Q: The target is a DUF2241 domain-containing protein: MSQLVGHPGELSLAKLLATLTATLHPALYVFAVVRDDESKLPPWSKVQMLFREADSEGVTVILTQEDAEASGLEYCFPCRKITLDVTSSLDAVGFIAVVATRLAAHGMGVNPISGFYHDHLFVPQGREEDAMRIIAELAEEKRKETGLQG

The starting minibinder is: MSPAEEKLEEYRELLKGGPLQIWVALVLMNLSFQGLIEGDPELSKLMDEAEKASDEKNWEKVRSRMYQAIDLALEIIRKQQQ

Predicted complex (target, then binder):
Amino acid sequence: MSQLVGHPGELSLAKLLATLTATLHPALYVFAVVRDDESKLPPWSKVQMLFREADSEGVTVILTQEDAEASGLEYCFPCRKITLDVTSSLDAVGFIAVVATRLAAHGMGVNPISGFYHDHLFVPQGREEDAMRIIAELAEEKRKETGLQG
Amino acid sequence: MSPAEEKLEEYRELLKGGPLQIWVALVLMNLSFQGLIEGDPELSKLMDEAEKASDEKNWEKVRSRMYQAIDLALEIIRKQQQ
Repeated sequence: MSQLVGHPGELSLAKLLATLTATLHPALYVFAVVRDDESKLPPWSKVQMLFREADSEGVTVILTQEDAEASGLEYCFPCRKITLDVTSSLDAVGFIAVVATRLAAHGMGVNPISGFYHDHLFVPQGREEDAMRIIAELAEEKRKETGLQG
Repeated sequence: MSPAEEKLEEYRELLKGGPLQIWVALVLMNLSFQGLIEGDPELSKLMDEAEKASDEKNWEKVRSRMYQAIDLALEIIRKQQQ
């Protein structure tokens, strides 16, 4: 009995996709650059994510469009955040790639970001309803495939 | 040296720079060490003072408070390892 506790590695790509649900967040986000200009440094609490890149003079941050404008930041890619509601991606090689590829097949360029607990997709503003529908359709398709294999 | 200590030393190096580097250290300290900060009233006070100084664009004061915060954070972490 005790040796079976570490056993349930039954999560597979097919199972993760079949159980996939998603949460659409209400804020409008952007990818902005923060450069060496002290007048444009936003309050730290407005920064959702920060990326330092080697050989770059600035840093990339994700924050709301409103906050980027308030700080006078150069930004691109007005987008909505979708959190994929799965609890593990450790055994799911290619999970985010499958979802992103399906969205790309519908003409949607997305920025996937994998966190420790969840994967997130940043989809173009105006495409968020399509993205949620396509994700739900992918999950339904995989549920049917999993049932056909059983 | 633990990964947490290595990060704090990296933030110390950032603090030698200009306003952008100081601001990056402030952001990273708050995002990466939130639990430690919330768990220690003295550390919380230093970080609040750093945030207020940042809002006032007083980067020398941000630097000063961040050095003190990093020193205290290292002290707390090393004590927990004993």

A: The structures and the effects on binding discussed here are all computed predictions, not measurements.

Q: Binder L14 grazes target R52, and binder V24 rests against target R52 and V59. Suppose L14F and V24A were introduced together. What would happen to binding?

A: Probably little change at all, so the starting design remains the parent, the design on which variants are built. F14 lies against target R52, while the small A24 only skims target L50. A gain may offset a loss, but neither substitution is tested alone.

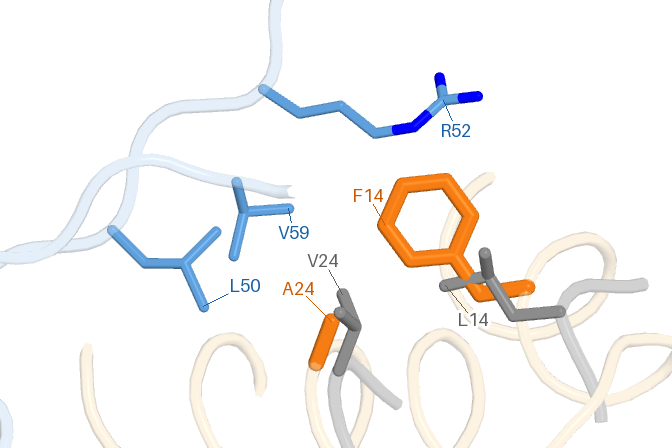
L14F and V24A near target L50, R52 and V59, with old side chains gray, new ones orange and target residues blue. Only one of the repeated predictions is pictured each time, with dashes for its possible hydrogen bonds; some don't hold up in repeat predictions, and the text doesn't count them.

Q: Binder L20, in helix 2, touches target V34, R35 and D36. Does L20P improve recognition of the target?

A: No, predicted recognition worsens. No reliable bound arrangement emerges; proline probably removes leucine's packing and may strain the helix.

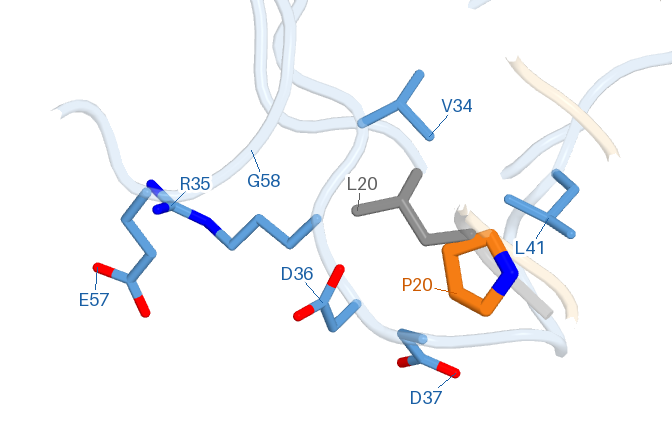
L20P with target V34, R35, D36 and their neighbors.

Q: Does L20E, replacing that same leucine, hurt binding?

A: Yes, it is predicted to hurt badly. The binder's placement is again uncertain, perhaps because a carboxylate is costly to bury beside the target's nonpolar V34 and acidic D36.

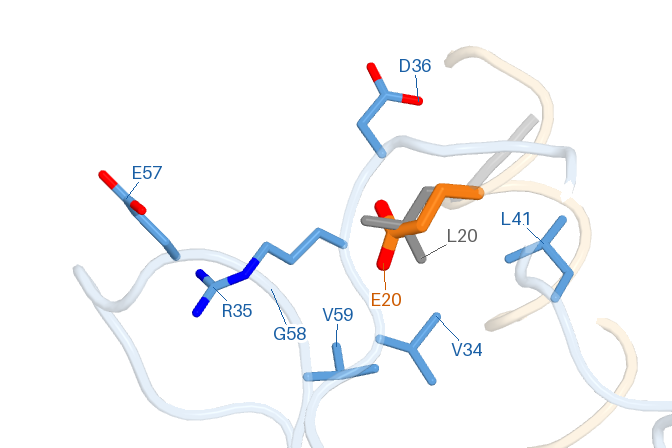
L20E with target residues including V34, D36 and E57.

Q: Binder L28, further along helix 2, brushes target L50. Does L28P compromise binding relative to the parent?

A: Yes, modelled binding suffers. There is no dependable complex to inspect, but proline lacks the backbone hydrogen that a helix needs and probably distorts this one.

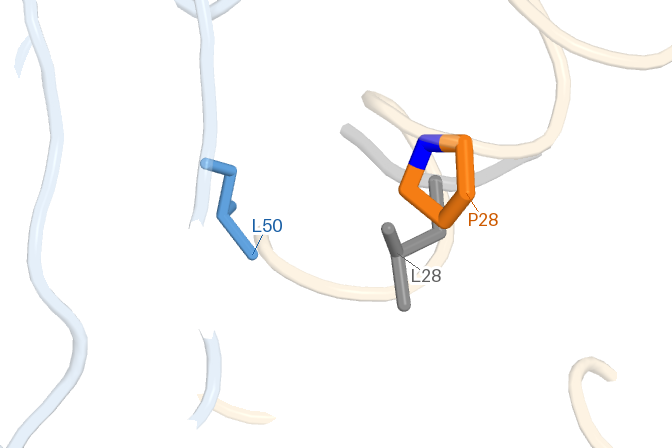
L28P beside target L50.

Q: Binder E51, in helix 3, touches and hydrogen-bonds to target W44. What would happen with E51D?

A: Binding would likely improve, and this variant becomes the parent. The shorter aspartate keeps both interactions with W44, so the contacts alone do not explain the gain.

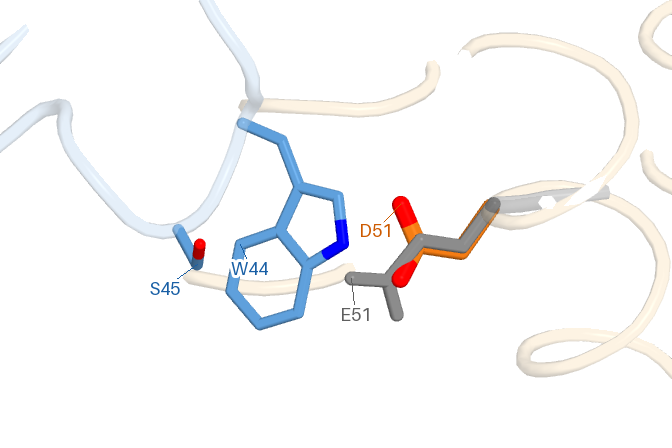
E51D beside target W44 and S45.

Q: In this parent, binder L20 lies against target R35 and D36. Does L20F confer better recognition?

A: Yes, predicted recognition improves, and F20 is carried forward. It also reaches target V34, G58 and V59, suggesting that the larger nonpolar ring fills this site better. Elsewhere, binder L31 gains target M49, while binder W23 loses target V47 and binder V24 loses target V59.

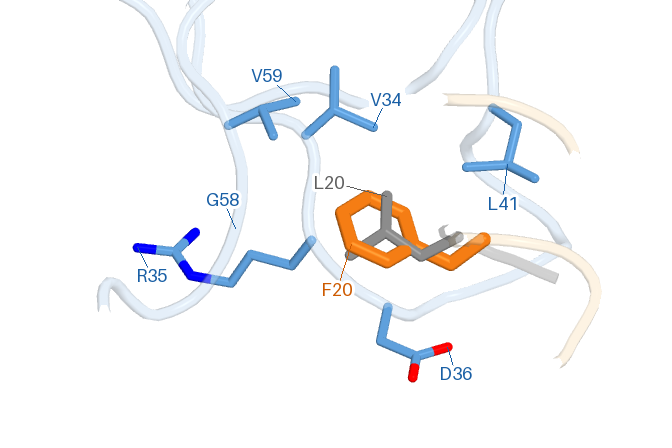
L20F among target V34, R35, D36, L41, G58 and V59.

Q: Binder Q81, in helix 4, has no lasting contact with the target. Does Q81R hurt binding?

A: No, computed binding is essentially unchanged, and the parent stays. Arginine also sits away from the interface, which probably explains why.

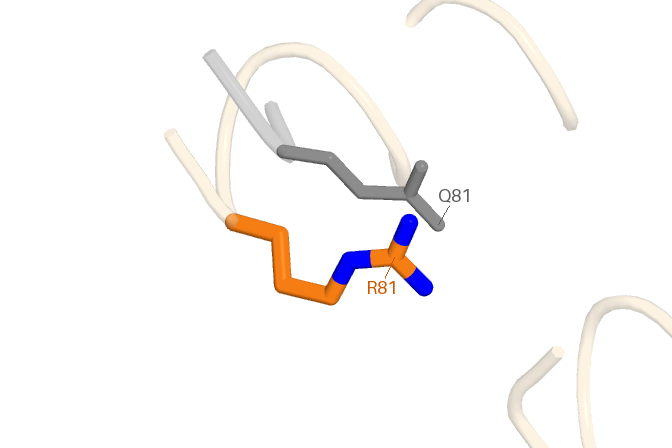
Q81R, with no target residue near enough to draw.

Q: Binder F20 contacts target V34, R35, D36, G58 and V59. Does F20Y compromise binding?

A: No, it is predicted to match the parent, which keeps F20. Tyrosine loses target G58 and V59, while binder Q21 gains a hydrogen bond to target D36. Either aromatic ring seems acceptable here.

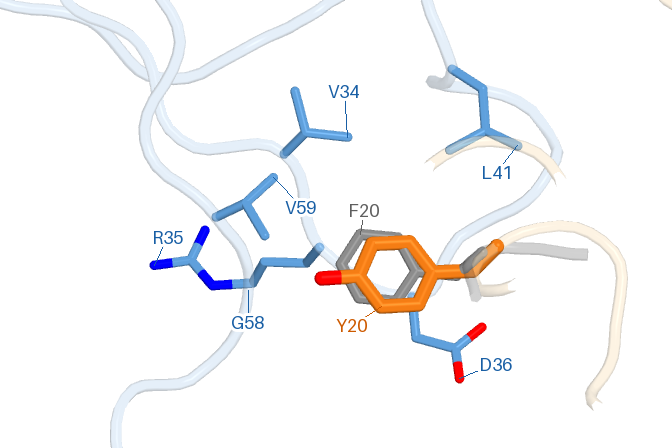
F20Y among target V34, R35, D36, L41, G58 and V59.

Q: Binder W23, in helix 2, nestles among target V34, L41, P42 and L50 and hydrogen-bonds to the P42 backbone. Binder D55, in helix 3, has no consistent target contact. Suppose W23V and D55V were introduced together?

A: Binding would probably weaken sharply. The binder cannot be placed reliably. Losing tryptophan's broad ring and hydrogen bond is a plausible cause, though this variant cannot separate the two substitutions.

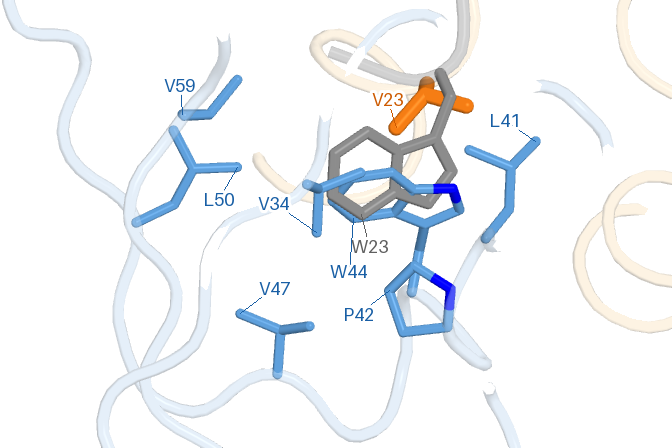
W23V with target residues including V34, L41, P42 and L50.

Q: Binder N30, in helix 2, leans on target W44. Does N30D improve recognition?

A: No, modelled recognition worsens. D30 still touches W44, binder S54 gains a hydrogen bond to it, and binder W23 regains target V47. These contacts do not explain the decline; partly burying a charge against the ring may be costly.

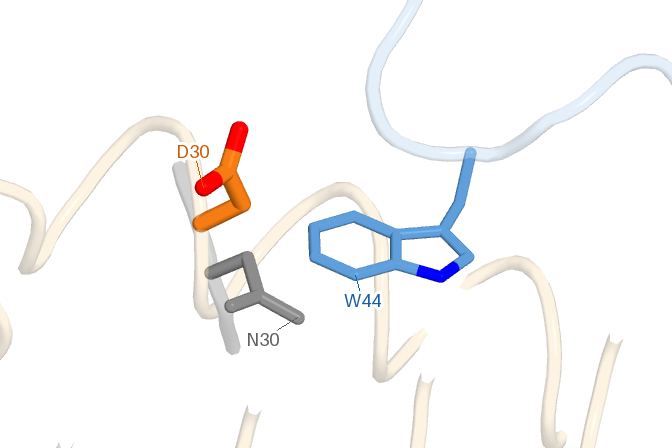
N30D beside target W44.

Q: Binder W59, in helix 4, hydrogen-bonds to target E38 and rests on target L41. Does W59Y hurt binding?

A: Yes, it is expected to hurt. Tyrosine touches target E38 but loses both the hydrogen bond and the L41 contact. Tryptophan's larger ring seems better shaped to serve both loop residues at once.

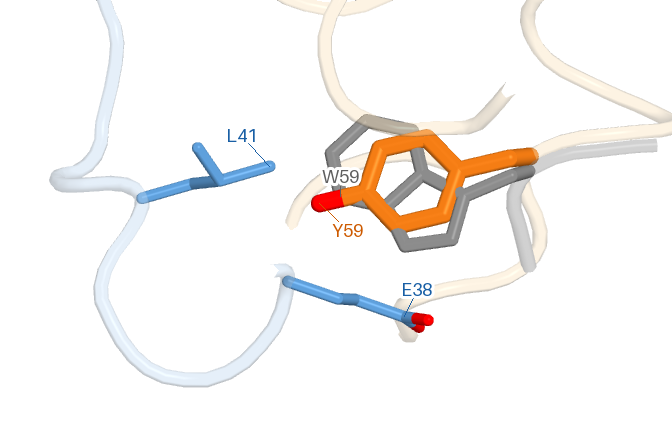
W59Y beside target E38 and L41.

Q: Binder L28 now sits against target L50, and binder D51 touches and hydrogen-bonds to target W44. Do L28D and D51K together compromise binding?

A: No, they are a predicted improvement, and both enter the parent. D28 still touches L50, and K51 lies against W44 without the hydrogen bond. Binder F20 gains target L41, binder V24 regains target V59, and binder Q21 hydrogen-bonds to target D36, while binder L26 leaves W44. Lysine may suit the aromatic face of W44, and aspartate the nearby positive charge of target R52, but neither can be credited alone.

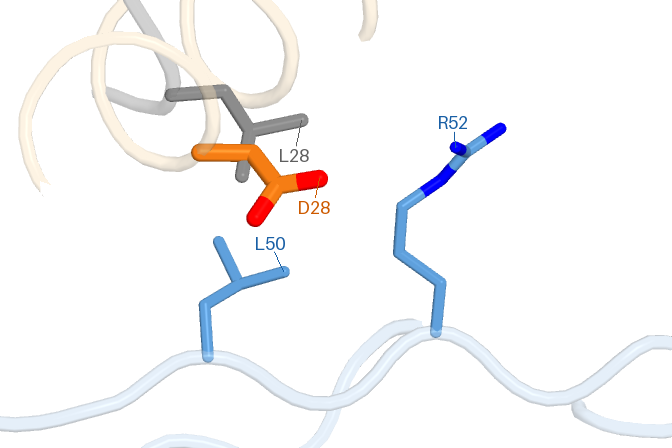
L28D near target L50 and R52.

Q: Binder W23 now touches target V34, L41, P42, V47 and L50, keeping its bond to the P42 backbone. What would W23L do?

A: Binding would likely weaken greatly, with no trustworthy bound structure. Leucine is nonpolar too, so tryptophan's size, flat shape or hydrogen bond probably matters. That also fits the variant containing W23V.

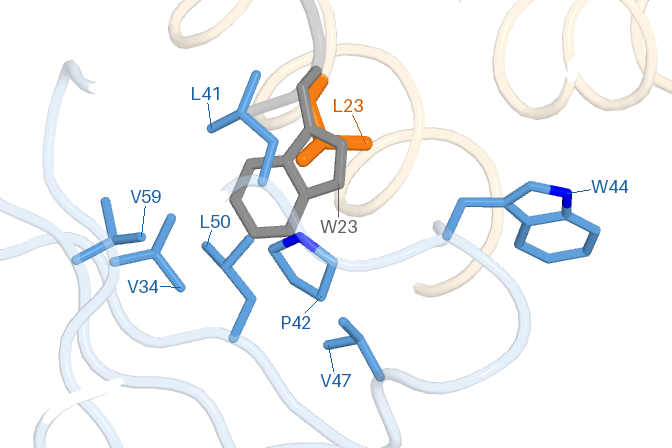
W23L with target residues including V34, L41, P42, V47 and L50.

Q: Binder L31, in helix 2, meets target strand residues Q48 and M49. Does L31V improve recognition?

A: No, predicted recognition is unaffected, and L31 stays. Valine only skims target V47, Q48 and L50, and binder F20 loses target L41. Close packing at position 31 appears dispensable.

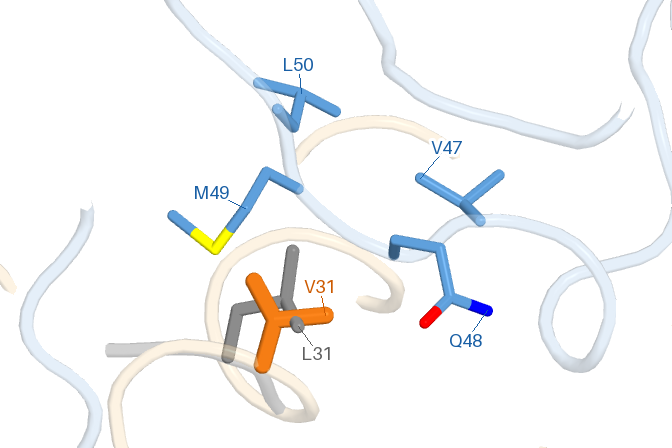
L31V near target V47, Q48, M49 and L50.

Q: Binder K51 lies against target W44. Does K51R hurt binding?

A: No, modelled binding is about the same, and K51 stays. Arginine keeps the contact, probably because either long, positive side chain can lie along the ring.

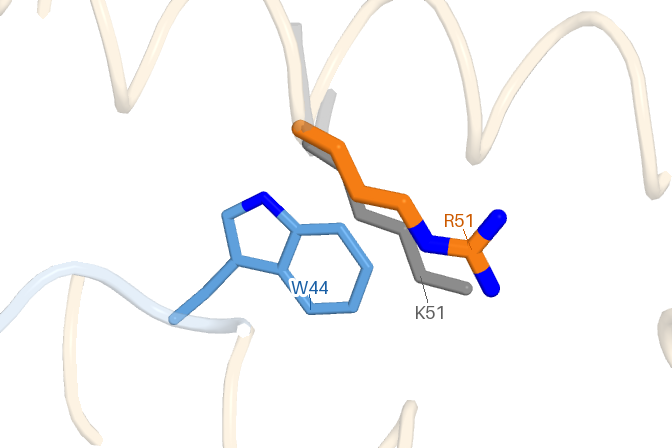
K51R beside target W44.

Q: Binder D28 touches target L50, while binder S32, also in helix 2, has no regular target partner. Do D28E and S32E compromise binding?

A: No, the pair is predicted to match the parent and is not kept. E28 retains L50 and forms a salt bridge with target R52, while E32 finds no partner. Binder K7 also comes near R52, so repulsion between like charges may offset the bridge.

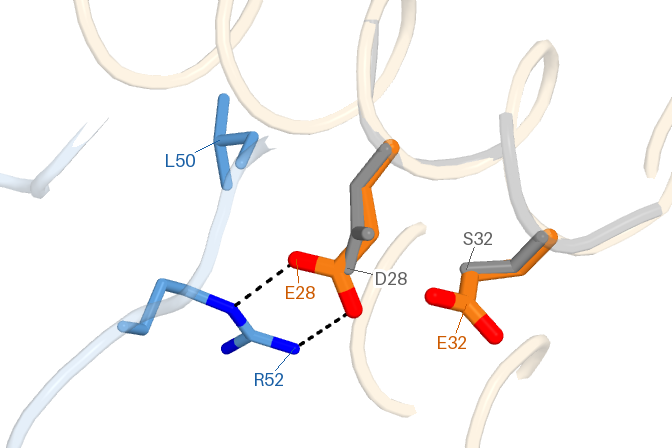
D28E and S32E with target L50 and R52.

Q: Binder P19, in helix 2, rests against target E38. Suppose P19N were introduced?

A: Binding would probably change little, so P19 stays. Asparagine keeps the contact and adds a hydrogen bond to target E38, but binder Q21 loses its bond to target D36, possibly an even trade.

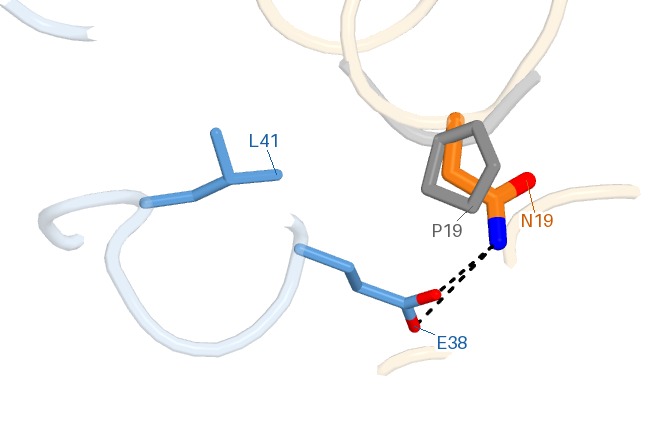
P19N near target E38 and L41.

Q: Binder D55 now grazes target P43 and W44. Does D55A confer better recognition?

A: No, computed recognition is unaffected, and D55 stays. Alanine makes no lasting target contact, suggesting that those glancing touches contribute little.

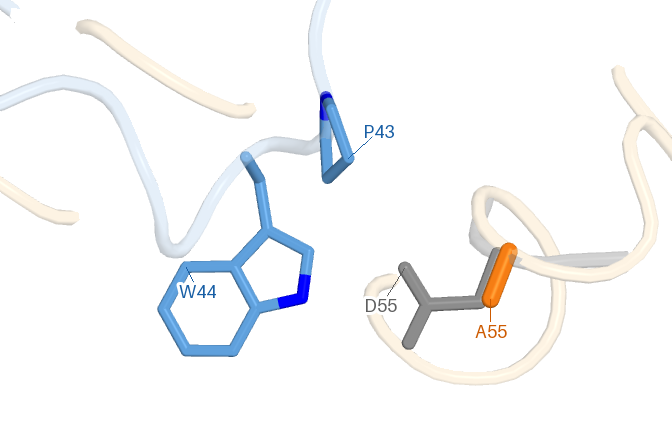
D55A near target P43 and W44.

Q: Returning to binder P19 and its contact with target E38, does P19K hurt binding?

A: No, predicted binding is essentially unchanged, and the parent stands. Lysine touches target E38 and forms a salt bridge with it, but binder F20 loses target L41 and binder Q21 loses its bond to target D36. These changes may cancel.

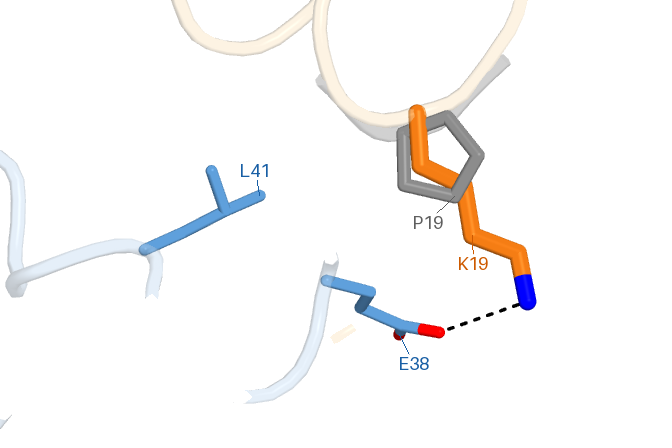
P19K near target E38 and L41.

Q: Which design ranks best overall?

A: The one carrying L20F, L28D and E51K relative to the start. It is predicted to bind far better than the starting design, and its interface is modelled with confidence.

Its sequence is: MSPAEEKLEEYRELLKGGPFQIWVALVDMNLSFQGLIEGDPELSKLMDEAKKASDEKNWEKVRSRMYQAIDLALEIIRKQQQ

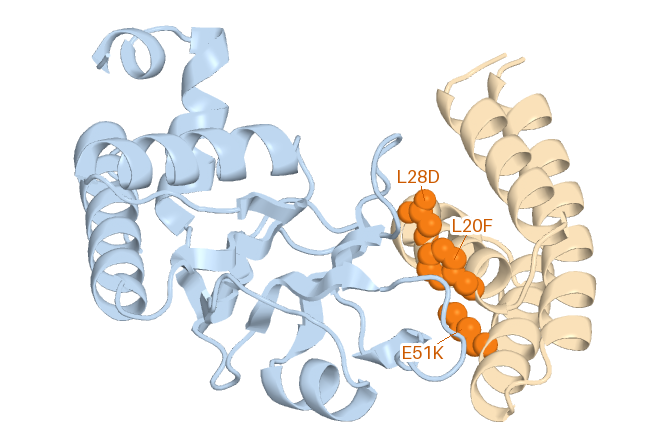
The final complex, with the target pale blue, the binder pale orange and side chains that differ from the start as orange spheres.

Q: What does this target want from a binder?

A: The predictions favor an interface built on binder helix 2. Position 23 does best with tryptophan, which covers target V34, L41, P42, V47 and L50 and bonds to the P42 backbone. Position 20 favors an aromatic ring, phenylalanine or tyrosine, against target V34, R35 and D36. Binder V24 and V27 add nonpolar packing around target L50, and from helix 4, tryptophan at 59 links target E38 and L41.

Around target W44, the predictions favor neutral asparagine over aspartate at binder position 30. Lysine or arginine suits position 51, at least alongside aspartate at 28. Binder positions 19, 31, 32, 55 and 81 tolerate the substitutions tried, and extra salt bridges or hydrogen bonds from 19 or 28 bring no net predicted gain.

The changes to avoid, by these predictions, are proline at 20 or 28, an acidic side chain at 20 or 30, and smaller replacements for the tryptophans at 23 and 59.